Mutating a minibinder against dihydroneopterin triphosphate diphosphatase

The target is dihydroneopterin triphosphate diphosphatase from Chromatiaceae.

Target sequence: MKTTPATIRPEYKRPASVLVVVFTRAGECLLMRRIQPQRFWQSVTGSLRPGENPRHAALRELREETGLLGAAHLINLHQSRLFPIIQAWRQRYAKHHHFNREYWFGVCLPERRFIRLNQAEHSEYRWLRFDRALELANSWTNRAALRLLAPLVNSSLPIASAV

Starting binder sequence: NNAKMPSTPEELAEELRILRKLYPQLGSFYRKNPKIYEEALKDPDAARKLMLAFMAADPKLARVLNAYQEDADALFRQILQAVYDEELAK

Predicted structure:
């Protein structure tokens, strides 16, 4: 990251973000439809602010995008993935930062909750079983996180099935 | 699967360093082989063949991409596109 003094605007964006998969114990995932681009469905996601750690960003983005206060239900998945910063956003990042690192979290709720969407960003939401969420989510990192979580919820071992 | 995703700060930094090296390598490859590169942008099988060729030449890259498992193809295609866009912007 380039560390030049701010004149009017913040410094370059941090090449780091969070992904927060919101799901219920019954195996229902929250996906939200972006206003731009059309027909793009995703879990909660957003960039880290300056000085912000991934956990703080996850809780902030969760609240901003869904209205949920998830601190008691937040699960750090201890996983991250790199992906390239797209050309449309290239100018907001320092020249040598070609990649964004996305840190993964889950929020496991006892049951579905009302979602207060930020309508500047998302137009609608759905609760979907993991297999349907995998079909609908557009980003490969979002799908990879869903694949990671699905066995944890879909485990039906005979000793205790409290999912 | 023998390849594990990096977890320590040192491993994460090394992963980033290895993937960043692809940009000048793929840029050079594009300039020397534009038709092959452009076919790889269009055809997932061509992209996979190119990915495997780069992995065969660089064991560290192979280890990094193998950790991504089935998602390595998607990542590599995104890198191909990002490099192509940079080359066109020059």

All structures and effects described here come from computational prediction, and none has been confirmed by experiment.

Mutant 1. With L12W, E15Y, Y68F and Q78I in the binder, the complex is predicted to form far less readily. No reliable pose emerges, so we can only reason from the old contacts. Y15 lacks the charge for a salt bridge to target R101, F68 lacks the hydroxyl for a hydrogen bond to the target's L82 backbone, and I78 cannot keep the hydrogen bond to target W140. The starting binder remains the parent sequence, meaning the best design so far, on which each mutant is built.

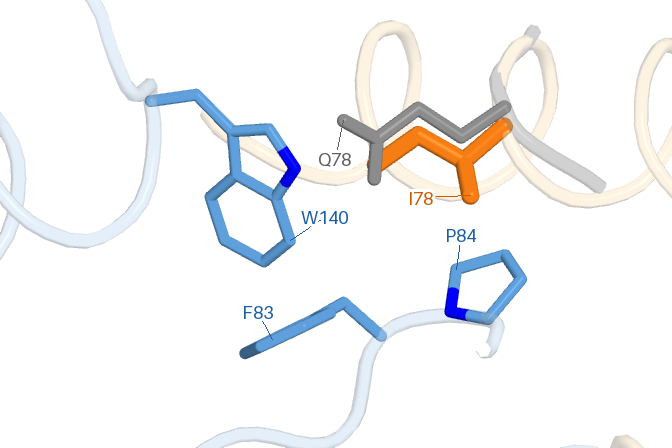
Q78I is overlaid on the parent pose near target F83, P84 and W140, with the old side chain gray, the new one orange and target residues blue. In every panel, a dashed line is a polar contact in that particular model; a bond that most other predictions lack is treated as absent in the text.

Mutant 2. L12Q: predicted binding improves over the parent sequence. In helix 1, glutamine rests against target R101 and keeps the backbone hydrogen bond to it, just as leucine does. The contacts do not explain the gain, though a polar amide may be a better neighbor for arginine. L12Q is carried forward.

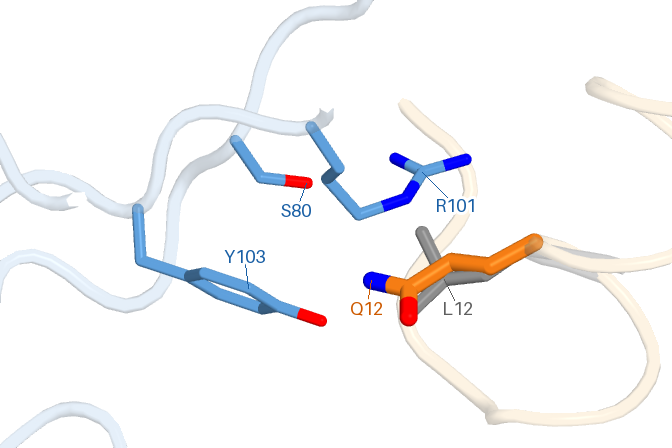
L12Q is shown with target S80, R101 and Y103.

Mutant 3. The combination E15I, L19G, E70T and E86I in the binder is predicted to weaken binding greatly. The binder's placement becomes uncertain. The three lost glutamates form salt bridges in the parent sequence with target R101, R147 and R90, respectively. Glycine also removes a side chain that covers target L82 and F99, and may loosen helix 1.

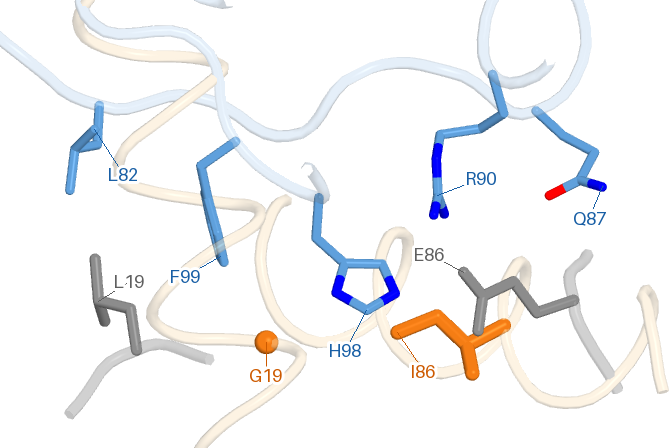
E86I and L19G are overlaid on the parent pose near target L82, R90, H98 and F99.

Mutant 4. Upon mutation L75W, the modelled complex forms far less readily. This leucine in helix 5 lies against target W140. Tryptophan keeps that contact, reaches target P84 and F99, and hydrogen bonds to the target's L82 backbone. More contacts need not make a better design: the large ring may simply fit this space poorly.

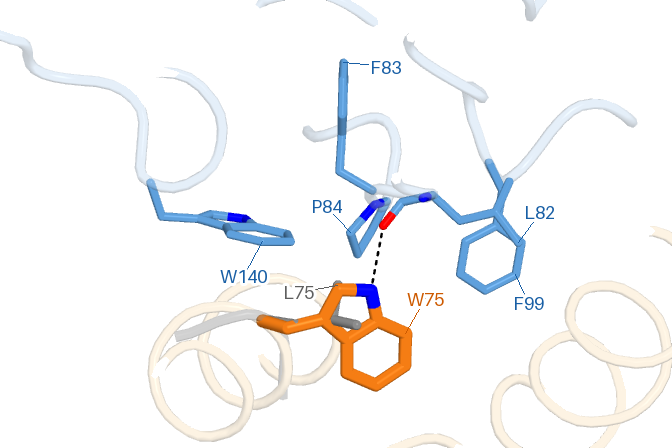
L75W is shown with target L82, P84, F99 and W140.

Mutant 5. L16I, Y68L, D71L and D85N: predicted binding deteriorates sharply versus the parent sequence, and no dependable pose is found. In the parent sequence, Y68 and D71 both touch target W140, while also bonding to the target's L82 backbone and R147, respectively. Leucine side chains can supply neither polar link. This is a plausible cause, although the other two mutations may contribute.

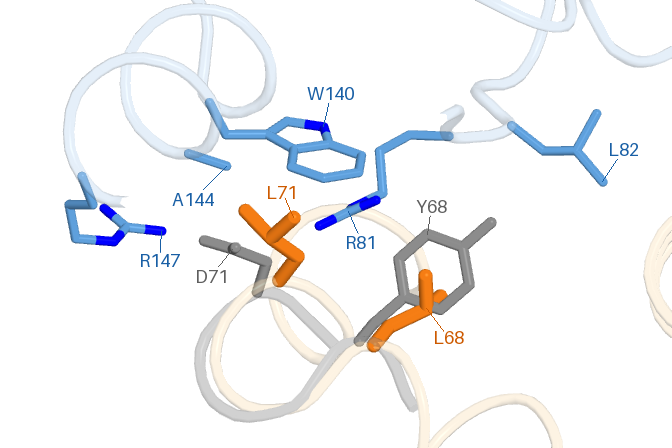
D71L and Y68L are overlaid on the parent pose near target R81, L82, W140 and R147.

Mutant 6. The set L16V, R20Q, E70R and L75V in the binder weakens computed binding. The shorter V16 keeps target L82 but loses F99, and binder I79 loses target P84. R70 puts a positive charge beside target R147, turning a salt bridge into a likely repulsion. Q20 adds contact with target H98 and V75 still touches W140, but these apparently do not compensate.

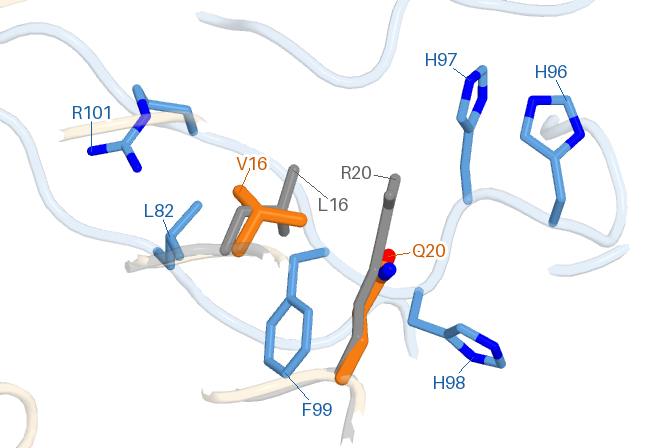
R20Q and L16V are shown with target L82, H98 and F99.

Mutant 7. With Y23D, E70T, L75I and E86D, the complex is expected to form far less readily. Its geometry is too uncertain to read. Aspartate at position 23 removes a ring that lies against target H98 and F99, and isoleucine reshapes the side chain facing target W140. Either could matter, as could the changes to the two salt-bridging glutamates.

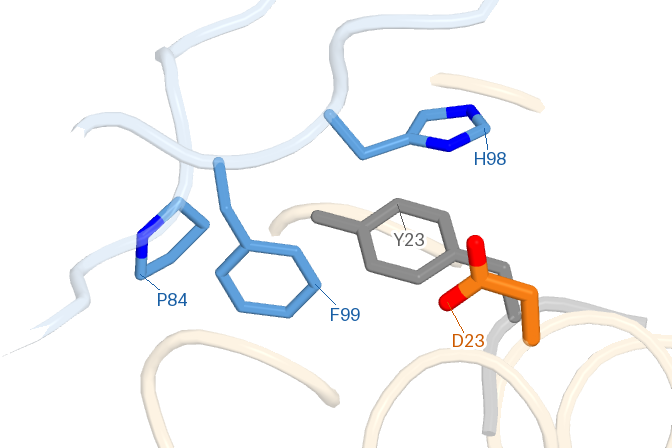
Y23D is overlaid on the parent pose near target P84, H98 and F99.

Mutant 8. L16N, Y23H, Y68H and E86A: predicted binding falls far below that of the parent sequence. Positions 16 and 23 both lose target F99. H68 retains target W140 but gives up R81 and the hydrogen bond to the L82 backbone. A86 only grazes target Q87, losing the bonds to R90 and H98. Although binder Q78 gains packing against target W140, the smaller side chains probably leave the interface too thinly covered.

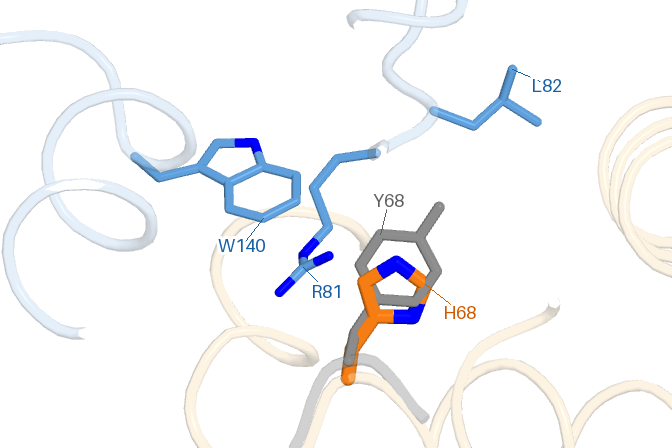
Y68H is shown with target R81, L82 and W140.

Mutant 9. The loop mutation E70S in the binder leaves predicted binding about as it is. Glutamate forms a salt bridge with target R147, whereas serine makes no lasting target contact. This bridge therefore seems dispensable, perhaps because binder D71 also pairs with R147. The parent sequence keeps E70.

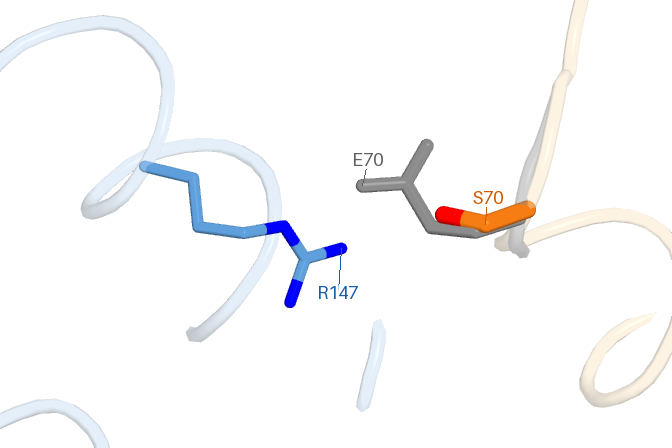
E70S is shown with target R147.

Mutant 10. Upon mutations Q12F, Y68N, E70N and D71V, the modelled complex forms far less readily and has no trustworthy pose. Both acidic partners of target R147 are now gone, along with the tyrosine ring that contacts target R81 and W140. Phenylalanine also adds nonpolar bulk at the position facing target R101. These effects cannot be separated.

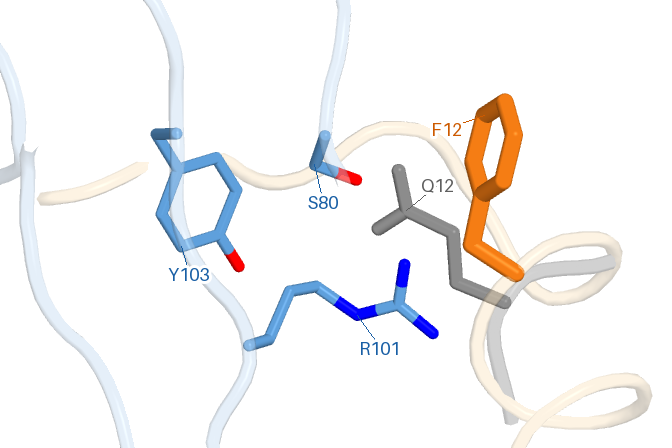
Q12F is overlaid on the parent pose near target S80, R101 and Y103.

Mutant 11. E15W: computed binding deteriorates severely versus the parent sequence. This one mutation in helix 1 is enough to leave the binder without a clear placement. E15 lies against target L82 and forms a salt bridge with R101, so the cause may be the lost charge, the added bulk or both.

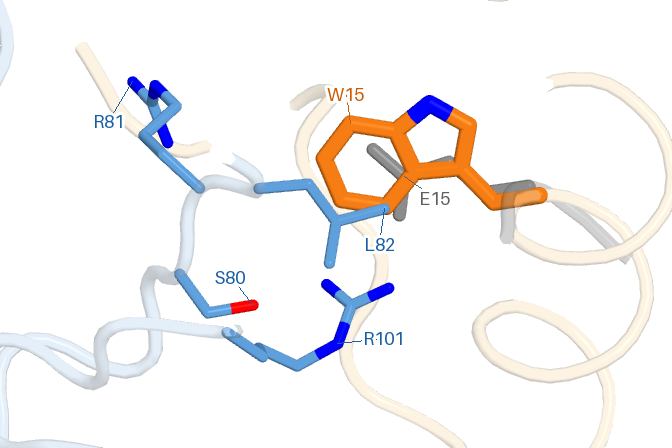
E15W is overlaid on the parent pose near target L82 and R101.

Mutant 12. The group E70Q, A74E, L75I and I79K in the binder is predicted to weaken binding greatly, with no convincing pose. In the parent sequence, A74 and L75 meet target W140, and I79 meets target P84 and F99. Placing two charges on this nonpolar face of helix 5 is probably costly, since charged groups resist losing their surrounding water.

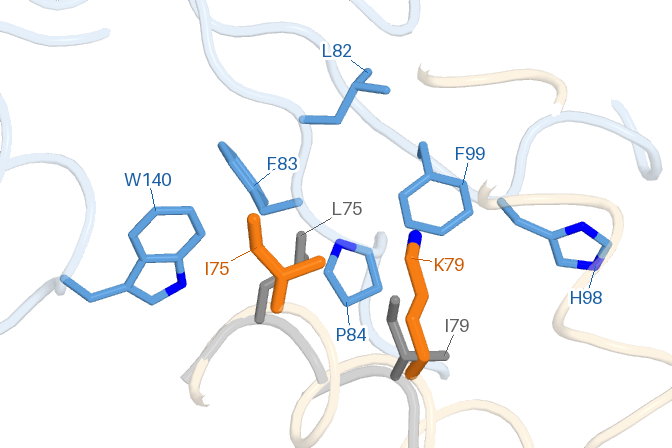
L75I and I79K are overlaid on the parent pose near target P84, F99 and W140.

Mutant 13. With L75A, the complex is predicted to form far less readily. Alanine still touches target W140, but binder Y68 loses its hydrogen bond to the target's L82 backbone, and binder E70 loses its packing against R147. Since tryptophan also fares badly here, a medium-sized side chain seems necessary to seat this part of the binder.

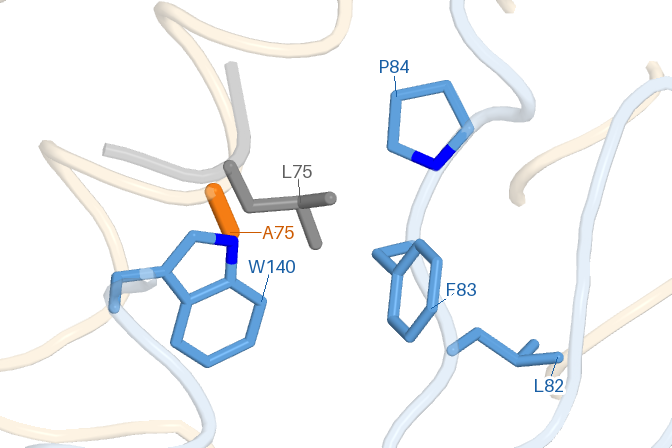
L75A is shown with target L82, P84 and W140.

Mutant 14. E15K, L16F, R20L and Y23W: predicted binding drops steeply relative to the parent sequence, and the pose is unresolved. Lysine reverses the charge facing target R101, which makes it a natural suspect. However, the other three mutations all alter helix 1 side chains that touch target F99, so none can be singled out.

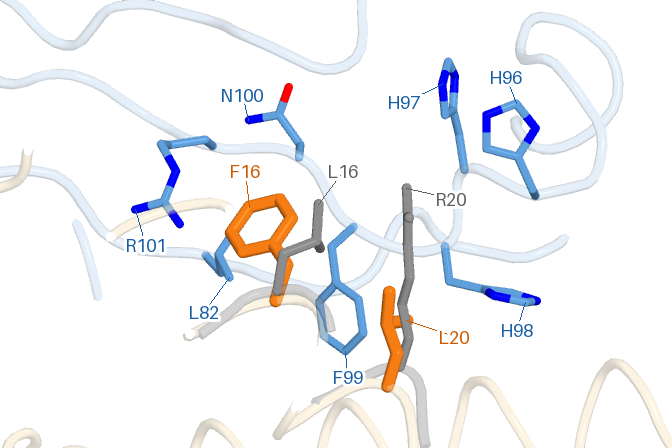
L16F and R20L are overlaid on the parent pose near target L82, H98, F99 and R101.

Mutant 15. The combination E15V, L16Y, Q78I and I79V in the binder greatly weakens modelled binding. No reliable new contacts can be read. The side chains that bond to target R101 and W140 become nonpolar, while tyrosine may crowd target L82 and F99, and V79 may fall short of target P84.

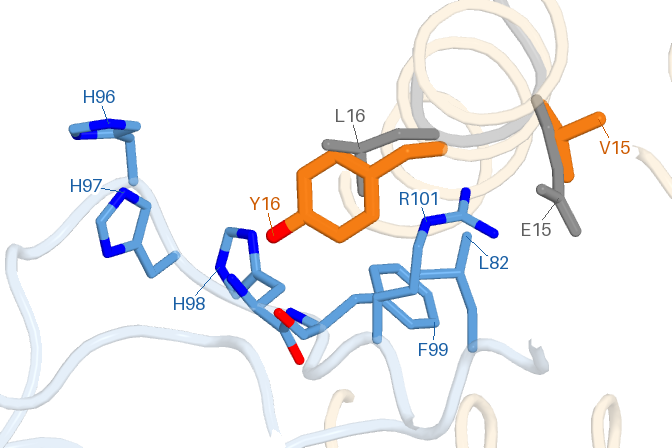
L16Y and E15V are overlaid on the parent pose near target L82, F99 and R101.

Mutant 16. Upon mutations R20Y, L22F, Y23W and A74V, the complex is predicted to form more readily. Where R20 touches only target F99, Y20 also lies against H98 and hydrogen bonds to its backbone. W23 keeps contact with both target rings and adds a hydrogen bond to H98. V74 touches target W140 as alanine does, position 22 makes no persistent contact before or after, and binder L19 loses target L82. The fuller engagement of H98 plausibly explains the gain, though no mutation is tested alone. All four are carried forward.

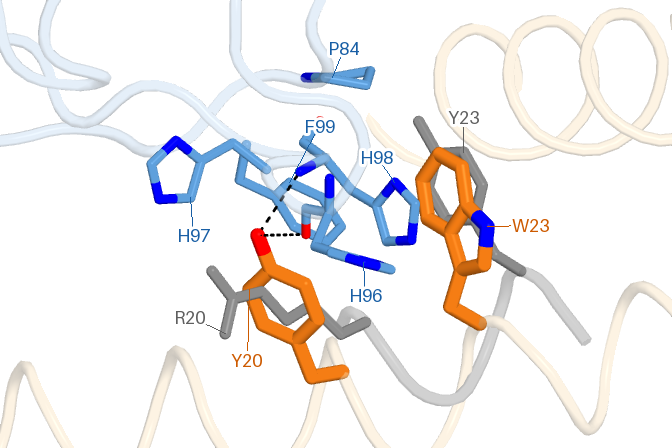
R20Y and Y23W are shown with target P84, H98 and F99.

Mutant 16 is the best design overall. It carries L12Q, R20Y, L22F, Y23W and A74V, has a confidently modelled interface, and is predicted to bind far better than the starting binder.

Final binder sequence: NNAKMPSTPEEQAEELRILYKFWPQLGSFYRKNPKIYEEALKDPDAARKLMLAFMAADPKLARVLNAYQEDADVLFRQILQAVYDEELAK

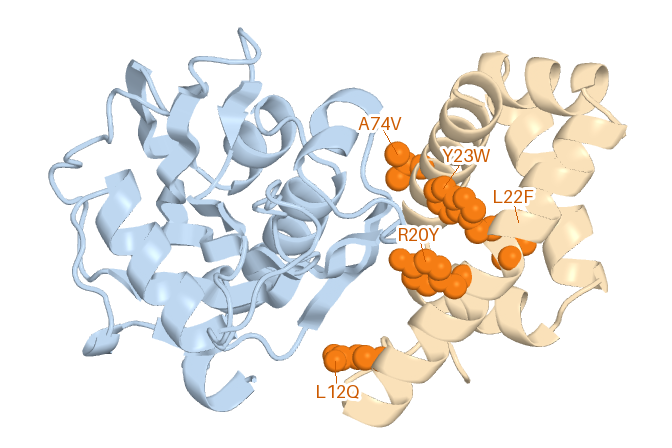
The whole final complex is shown with the target pale blue, the binder pale orange and the side chains that differ from the start as orange spheres.

Against this target, the predictions favor a binder that covers target L82, P84, F99 and W140 with well-fitted nonpolar side chains and supplies polar partners nearby. On helix 1, they favor glutamine at 12 and glutamate at 15 facing target R101, with Q12 also hydrogen bonding to target S80 in the final model. The best design keeps leucines at 16 and 19 against target F99, and places aromatic side chains that can hydrogen bond at 20 and 23 beside target H98.

Around target W140, the favored arrangement has tyrosine at 68, aspartate at 71, a small nonpolar residue at 74, leucine at 75 and glutamine at 78, with isoleucine at 79 reaching target P84 and F99. Of these positions, only 75 is tested alone. The charge at 70 appears optional. The predictions argue against tryptophan at 15 and against much larger or smaller side chains at 75. Less directly, they disfavor positive charges facing the target's arginines, charges on the nonpolar face of helix 5, and the loss of Y68 or of packing around target F99.